Interviewer: How does a small protein grip a helical surface that mixes greasy side chains with acidic and basic ones? The target is an alphaproteobacterial RNA polymerase sigma factor 70 region 4 type 2 domain-containing protein.

Target sequence: MTASSAADGPIGNEGGCGDPADPPCDFDDAELEAILREFIGTLIGLLQPHCAEVVWRAEILDQTPPEIAQEMKLSERTVTERLRAGRSALLHLVMMTLQPPSEA

Starting binder: PPFFFNYSYLFRLIGNIIIIRQILHSPNRKKLKRLIRRFFRKAIADAAGSAEAEELEELLEELLEFLDED

A model of the two together, with the target as the first chain:
Amino acid sequence: MTASSAADGPIGNEGGCGDPADPPCDFDDAELEAILREFIGTLIGLLQPHCAEVVWRAEILDQTPPEIAQEMKLSERTVTERLRAGRSALLHLVMMTLQPPSEA
Amino acid sequence: PPFFFNYSYLFRLIGNIIIIRQILHSPNRKKLKRLIRRFFRKAIADAAGSAEAEELEELLEELLEFLDED
């Protein structure tokens, strides 16, 4: 016995998803992680440039602070300070984009 | 340098914001919330013991409460 697409619910209404017109209803964790990383990656570009590069290397490229310091010719202290500032600014950007303002 | 400000970058940024907001209004909302929390736990741990860490924890907890309550 197959329940057809006809409304077989108690009140003849259901919230199934499967229409290809809208984004997929169900992403696996890897797909969501890629989407989040792309979103965060574009937000990183709003940071001050020297913070943006350090944060990108740490979060997207998975470089360690010593590796970042060596490649950018900076002290590890400077890298750590820029990471701290950049991550803080990044969190504020995410909060602003995820919390709806009362008015656009 | 990967971060040039131009109109193409701005449109990509806006598009990504729209996509994320759409996911927040979908069944994937809780999964996305969990991934966001995991991403920022590292930043908070790095700042532990500072005034910035307290402010970041408060902001993140406020966001998580907003997402969990609905």

Designer: The minibinder sets three helices against that surface. All structures and binding changes here are a model's predictions, not measurements. Mutated positions are always the binder's, and the partners they touch are the target's.

Interviewer: Take Asn28Phe + Leu32Val + Ala43Gln + Leu56Val. Binder Asn28 hydrogen-bonds to target Phe27's backbone; the others touch target Leu36, Arg87 and Ser88, respectively.

Designer: The variant ranks lower than the start. Phe28 lacks that bond and both valines switch partners, while Gln43 gains bonds to target Glu59 and Arg87. Disturbed packing may outweigh those gains.

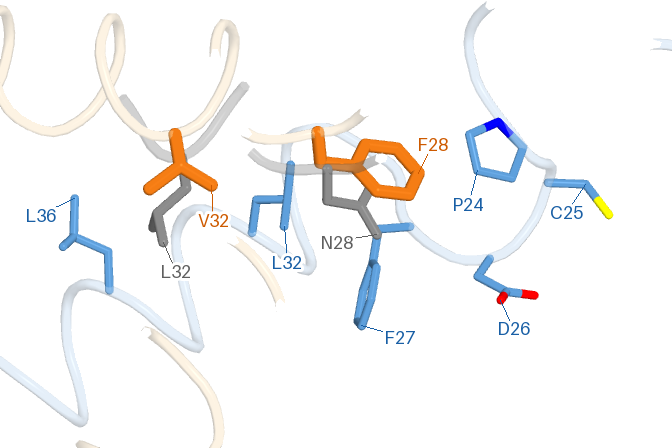
Asn28Phe and Leu32Val near target Phe27, Leu32 and Leu36, with old side chains gray, new ones orange and target residues blue. The close-ups each come from a single predicted structure, whose polar contacts are dashed; the discussion ignores those that don't recur across predictions.

Interviewer: And Phe3Tyr + Ile23Leu + Asp70Gln? Phe3 lies against target Gly45, Ala52 and Trp56, Ile23 against Phe27, Leu32 and Ile35, and Asp70 has no stable partner.

Designer: This is a better predicted binder and becomes the incumbent. Leu23 keeps the same hydrophobic neighbors, Tyr3 has no lasting contact, and Gln70 grazes target Gln99. The contacts leave the gain unexplained.

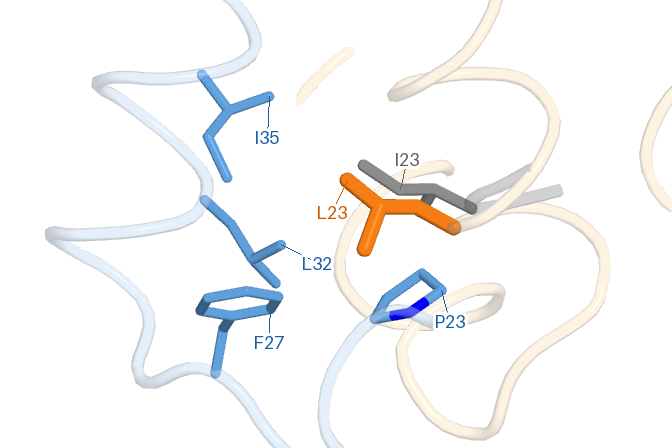
Ile23Leu beside target Phe27, Leu32 and Ile35.

Interviewer: What about Asn16Tyr + Arg21Lys + Leu60Met + Phe66Val? Asn16 hydrogen-bonds to target Thr42 and Glu38's backbone, Arg21 to Thr97's backbone. Leu60 grazes Leu91, and Phe66 meets Gln99.

Designer: Together they are expected to reduce affinity. Lys21, Met60 and Val66 retain their partners, but Tyr16 loses both hydrogen bonds. A bulky ring probably cannot replace the small amide there.

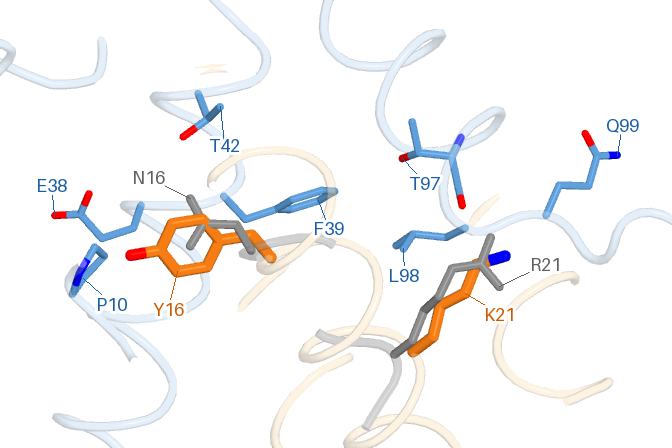
Asn16Tyr and Arg21Lys with target Glu38, Phe39, Thr42 and Thr97.

Interviewer: Consider Arg21Met + Leu23Ala + Arg38Glu + Leu59Phe. Arg21 bonds to target Thr97, Leu23 covers the Phe27 patch, Arg38 pairs with Glu33, and Leu59 touches Leu91, His92 and Met95.

Designer: That variant is far inferior by the score. Met21 loses the hydrogen bond, Ala23 the patch, Glu38 the salt bridge and Phe59 the Met95 contact. The losses probably add up.

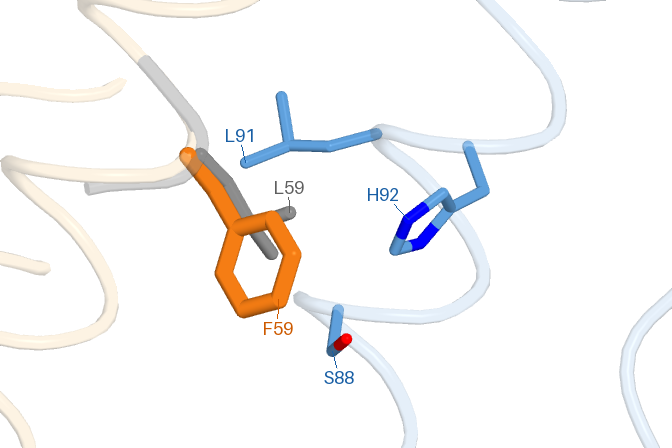
Leu59Phe near target Ser88, Leu91 and His92, with the old binder overlaid on the new pose.

Interviewer: How about Ile18Val + Ile19Leu + Asn28Ala + Phe40Pro? Ile18 has no regular partner, Ile19 brushes target Ile35, Asn28 bonds to the Cys25 and Phe27 backbone, and Phe40 nestles among Ile40, Leu90, Leu91 and Val94.

Designer: It ranks much lower. Leu19 meets Ile35, Ala28 keeps only Leu32, and Pro40 leaves the hydrophobic cluster. Proline also disrupts helices, making it my main suspect.

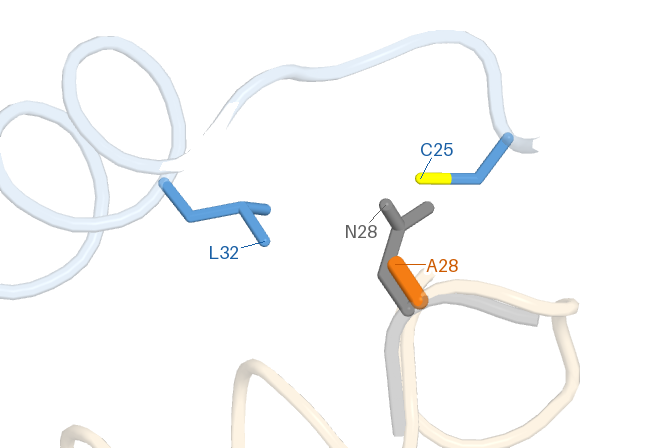
Asn28Ala near target Cys25 and Leu32, with the old binder overlaid on the new pose.

Interviewer: Now Ile20Phe + Leu32Phe + Leu59Tyr + Glu62Gln. Ile20 touches target Phe39 and Leu98, binder Leu32 touches Leu36, Leu59 spans Leu91, His92 and Met95, and Glu62 skims Met95.

Designer: The combination is predicted to be highly damaging. Phe20 additionally reaches target Leu36 and Gln62 settles against Met95, but Tyr59 loses Met95 and binder Asn16 loses Glu38. Three new rings may crowd the interface.

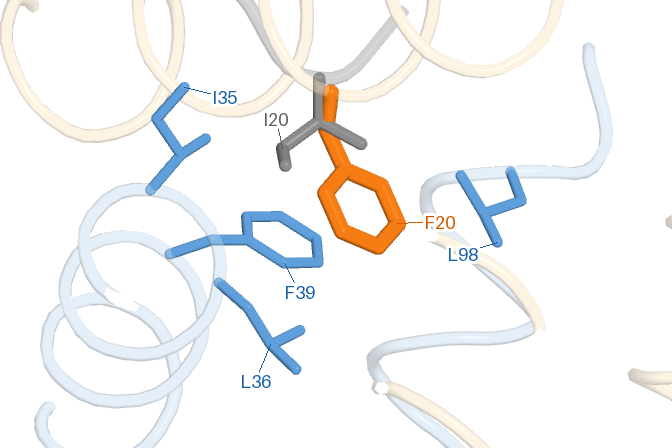
Ile20Phe among target Ile35, Leu36, Phe39 and Leu98.

Interviewer: What of Arg21Met + Arg38Tyr + Phe40Asp + Leu56Ile? The arginines engage target Thr97 and Glu33, Phe40 occupies the Leu90 cluster, and Leu56 touches Ser88.

Designer: It is a far poorer predicted binder, with no reliable bound arrangement from which to read contacts. Putting aspartate's charge among hydrophobic side chains is plausibly costly, though nothing isolates it.

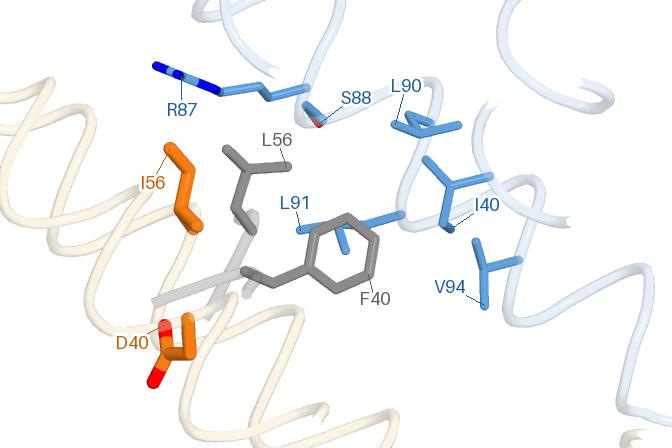
Phe40Asp and Leu56Ile with target Ile40, Ser88, Leu90, Leu91 and Val94.

Interviewer: Take Lys42Arg + Asp46Glu + Glu52Ala + Phe66Val. Lys42 has no settled partner, Asp46 forms a salt bridge with target Arg87, Glu52 leans on Arg84, and Phe66 on Gln99.

Designer: These are expected to enhance affinity, giving a new incumbent. Glu46 keeps the bridge and also reaches target Pro65, so its extra length may help. Ala52 and Val66 keep their partners, while Arg42 approaches the like-charged Arg37. Val66 also appears in a lower-ranking variant, so it guarantees nothing.

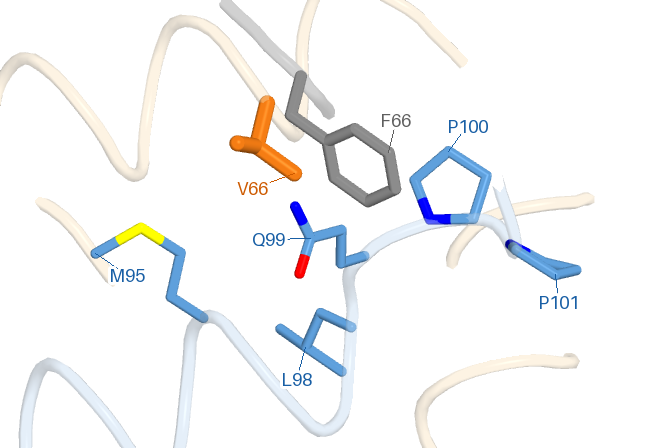
Phe66Val beside target Met95, Leu98, Gln99 and Pro100.

Interviewer: And Tyr9Trp + Leu32Ile + Glu62Pro + Leu67Tyr? Tyr9 hydrogen-bonds to the backbone of target Thr42 and Gly45. Binder Leu32 grazes Leu36, Glu62 touches Met95, and Leu67 touches Leu98.

Designer: The result ranks far below the incumbent. Trp9 still packs but loses both bonds, and Pro62 loses Met95 and may distort the third helix. Tyr67's new bond to Leu98's backbone apparently cannot compensate.

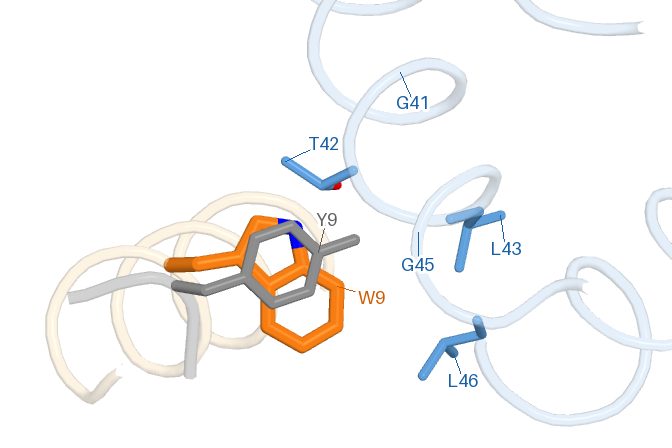
Tyr9Trp near target Thr42, Gly45 and Leu46.

Interviewer: What happens with Arg12Lys + Ala43Val + Ala52Val + Leu56Phe? Arg12 pairs with target Glu38 and touches Thr42, Ala43 and Leu56 lie against Arg87, and Ala52 against Arg84.

Designer: By the score, it is inferior. Lys12 loses the salt bridge, the valines keep their partners, and Phe56 shifts to Ser88 and Leu91. Binder Phe40 also loses target Ile40 and Leu90, perhaps because the added bulk displaces it.

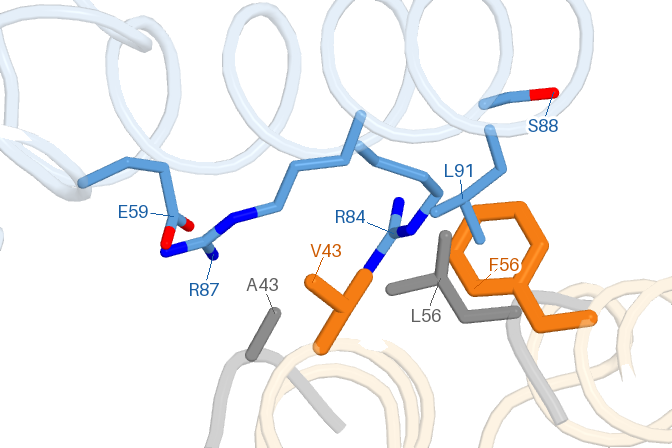
Leu56Phe and Ala43Val near target Arg87, Ser88 and Leu91.

Interviewer: Consider Leu35Met + Glu46Asp + Glu55Met + Leu59Ala. Leu35 touches target Leu32, Glu46 engages Arg87 and Pro65, Glu55 brushes Arg84, and Leu59 spans Ser88, Leu91 and His92.

Designer: Predicted affinity falls. Met35 adds target Asp29 and Glu33, but Asp46 loses Pro65, Met55 has no lasting partner, and Ala59 keeps only Leu91. The shortened side chains probably cover too little surface.

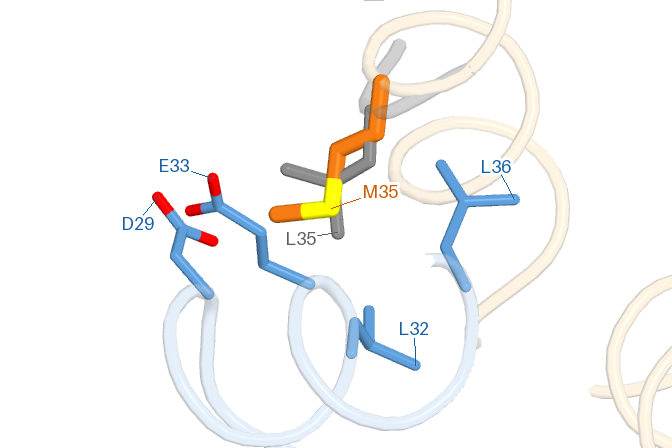
Leu35Met near target Asp29, Leu32 and Glu33.

Interviewer: Then Ile20Val + Asn28Leu + Lys31Arg + Ile36Val? Ile20 touches target Phe39 and Leu98, and Ile36 touches Leu36. Asn28 and Lys31 each bond to Phe27's backbone and touch Leu32.

Designer: This set is predicted to be advantageous and becomes the incumbent. Arg31 keeps its contacts and adds a salt bridge to target Asp29, a plausible contributor. The valines keep their partners. Leu28 simply rests on Phe27, so Asn28's hydrogen bond appears dispensable.

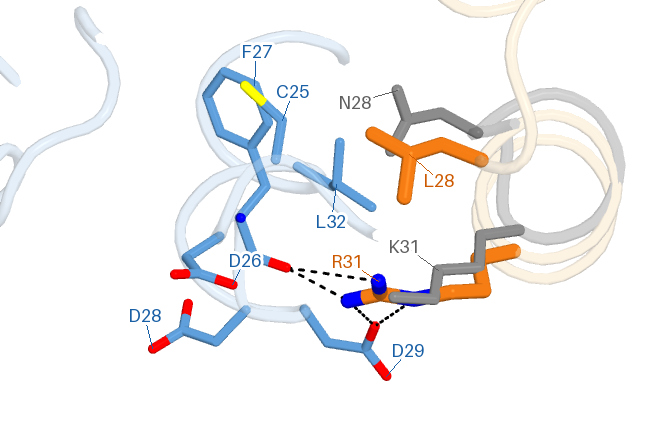
Lys31Arg and Asn28Leu near target Phe27, Asp29 and Leu32.

Interviewer: How does Leu13Val + Arg21Leu + Leu35His + Val66Asn fare? Leu13 covers target Thr42 and Leu46, Arg21 bonds to the Thr97 and Gln99 backbone, Leu35 touches Leu32, and Val66 touches Gln99.

Designer: It is a poorer predicted binder. His35 gains a bond to target Asp29, but Val13 loses Leu46 and Asn66 only skims Met95. Leu21's side chain cannot donate hydrogen bonds, and losing both probably contributes.

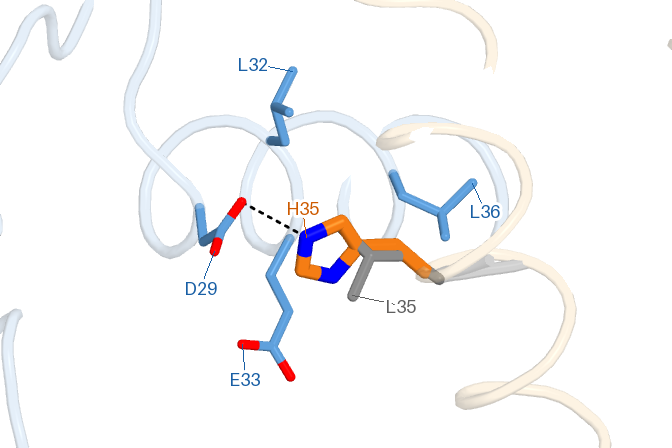
Leu35His near target Asp29, Leu32 and Glu33.

Interviewer: What about Asn16His + Arg31Glu + Leu35Tyr + Leu63Val? Asn16 bonds to target Glu38 and Thr42, Arg31 to Asp29 and Phe27. Leu35 touches Leu32, and Leu63 touches Val94 and Met95.

Designer: They are expected to reduce affinity sharply. His16 loses both bonds, as tyrosine does there. Glu31 keeps only Leu32 and brings negative charge toward an acidic stretch, likely a poor match. Tyr35 moves to Glu33 and Leu36, and Val63 loses Val94.

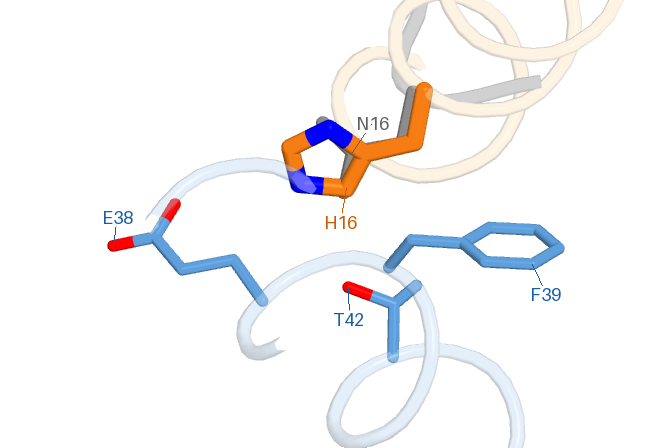
Asn16His with target Glu38, Phe39 and Thr42.

Interviewer: Take Tyr9Ala + Leu23Met + Glu46Gln + Leu60Tyr. Tyr9 bonds to target Thr42 and Gly45, Leu23 touches Leu32 and Ile35, Glu46 pairs with Arg87, and Leu60 grazes Leu91.

Designer: This one ranks much lower. Ala9 loses its hold, Met23 loses Ile35, and Gln46 trades the salt bridge for a hydrogen bond. Binder Asn16 loses its bonds too, suggesting that the first helix loosens.

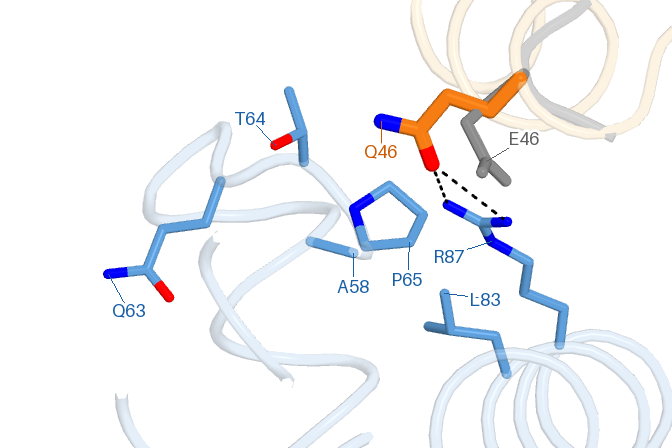
Glu46Gln near target Pro65 and Arg87.

Interviewer: And Tyr3Val + Tyr9Asn + Leu60Trp? Tyr3 brushes target Gly45, Pro49 and Ala52, Tyr9 bonds to Thr42 and Gly45, and Leu60 grazes Leu91.

Designer: The prediction is severely damaging. Val3 and Asn9 make no lasting contacts, while Trp60 still just grazes Leu91. Asparagine is polar but probably too short to stand in for tyrosine.

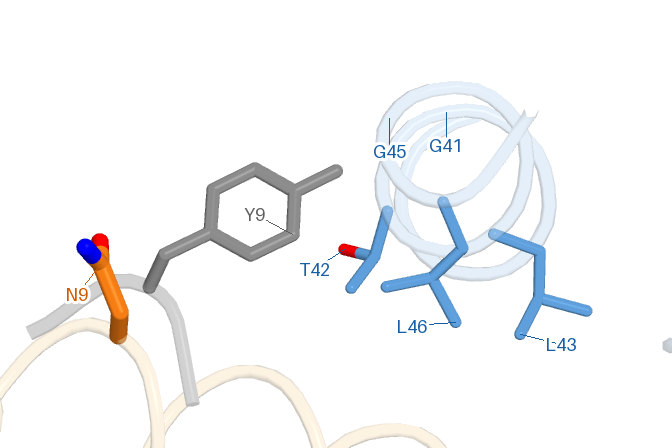
Tyr9Asn near target Thr42, Gly45 and Leu46.

Interviewer: Which design ranks highest overall?

Designer: The incumbent carrying Phe3Tyr + Ile23Leu + Asp70Gln, then Lys42Arg + Asp46Glu + Glu52Ala + Phe66Val, then Ile20Val + Asn28Leu + Lys31Arg + Ile36Val. It is a far better predicted binder than the start, with a confidently modelled interface.

Its sequence: PPYFFNYSYLFRLIGNIIIVRQLLHSPLRKRLKRLVRRFFRRAIAEAAGSAAAEELEELLEELLEVLDEQ

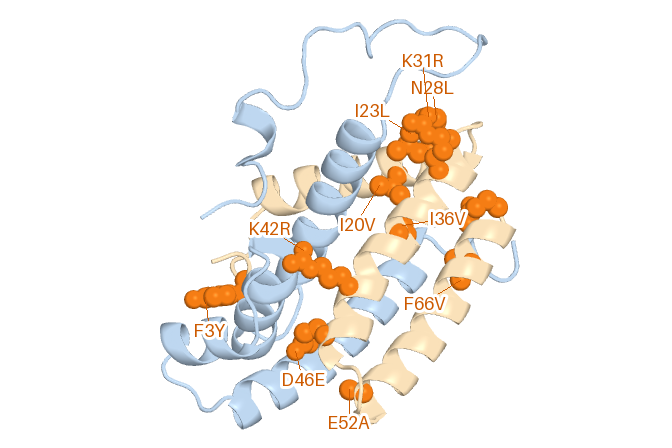
The whole final complex, target pale blue and binder pale orange, with side chains that differ from the start as orange spheres.

Interviewer: So what does this target want from a binder?

Designer: Every variant combines mutations, so single-position lessons are inferences. On the binder's first helix, the predictions favor Tyr9 and Asn16 hydrogen-bonding around target Thr42, and Arg21 reaching the Thr97 and Gln99 backbone. They favor Phe40 against target Ile40, Leu90 and Leu91, with aliphatic side chains at binder positions 13, 20, 23, 35, 59 and 63 covering the other greasy patches.

They also favor complementary charges: binder Arg12 with target Glu38, Arg31 with Asp29, and Glu46 with Arg87. They disfavor prolines within helices, charge at position 40, rings at 16, 20 or 59, alanine at 9, 23 or 59, and swapping arginine for glutamate opposite the target's acidic residues.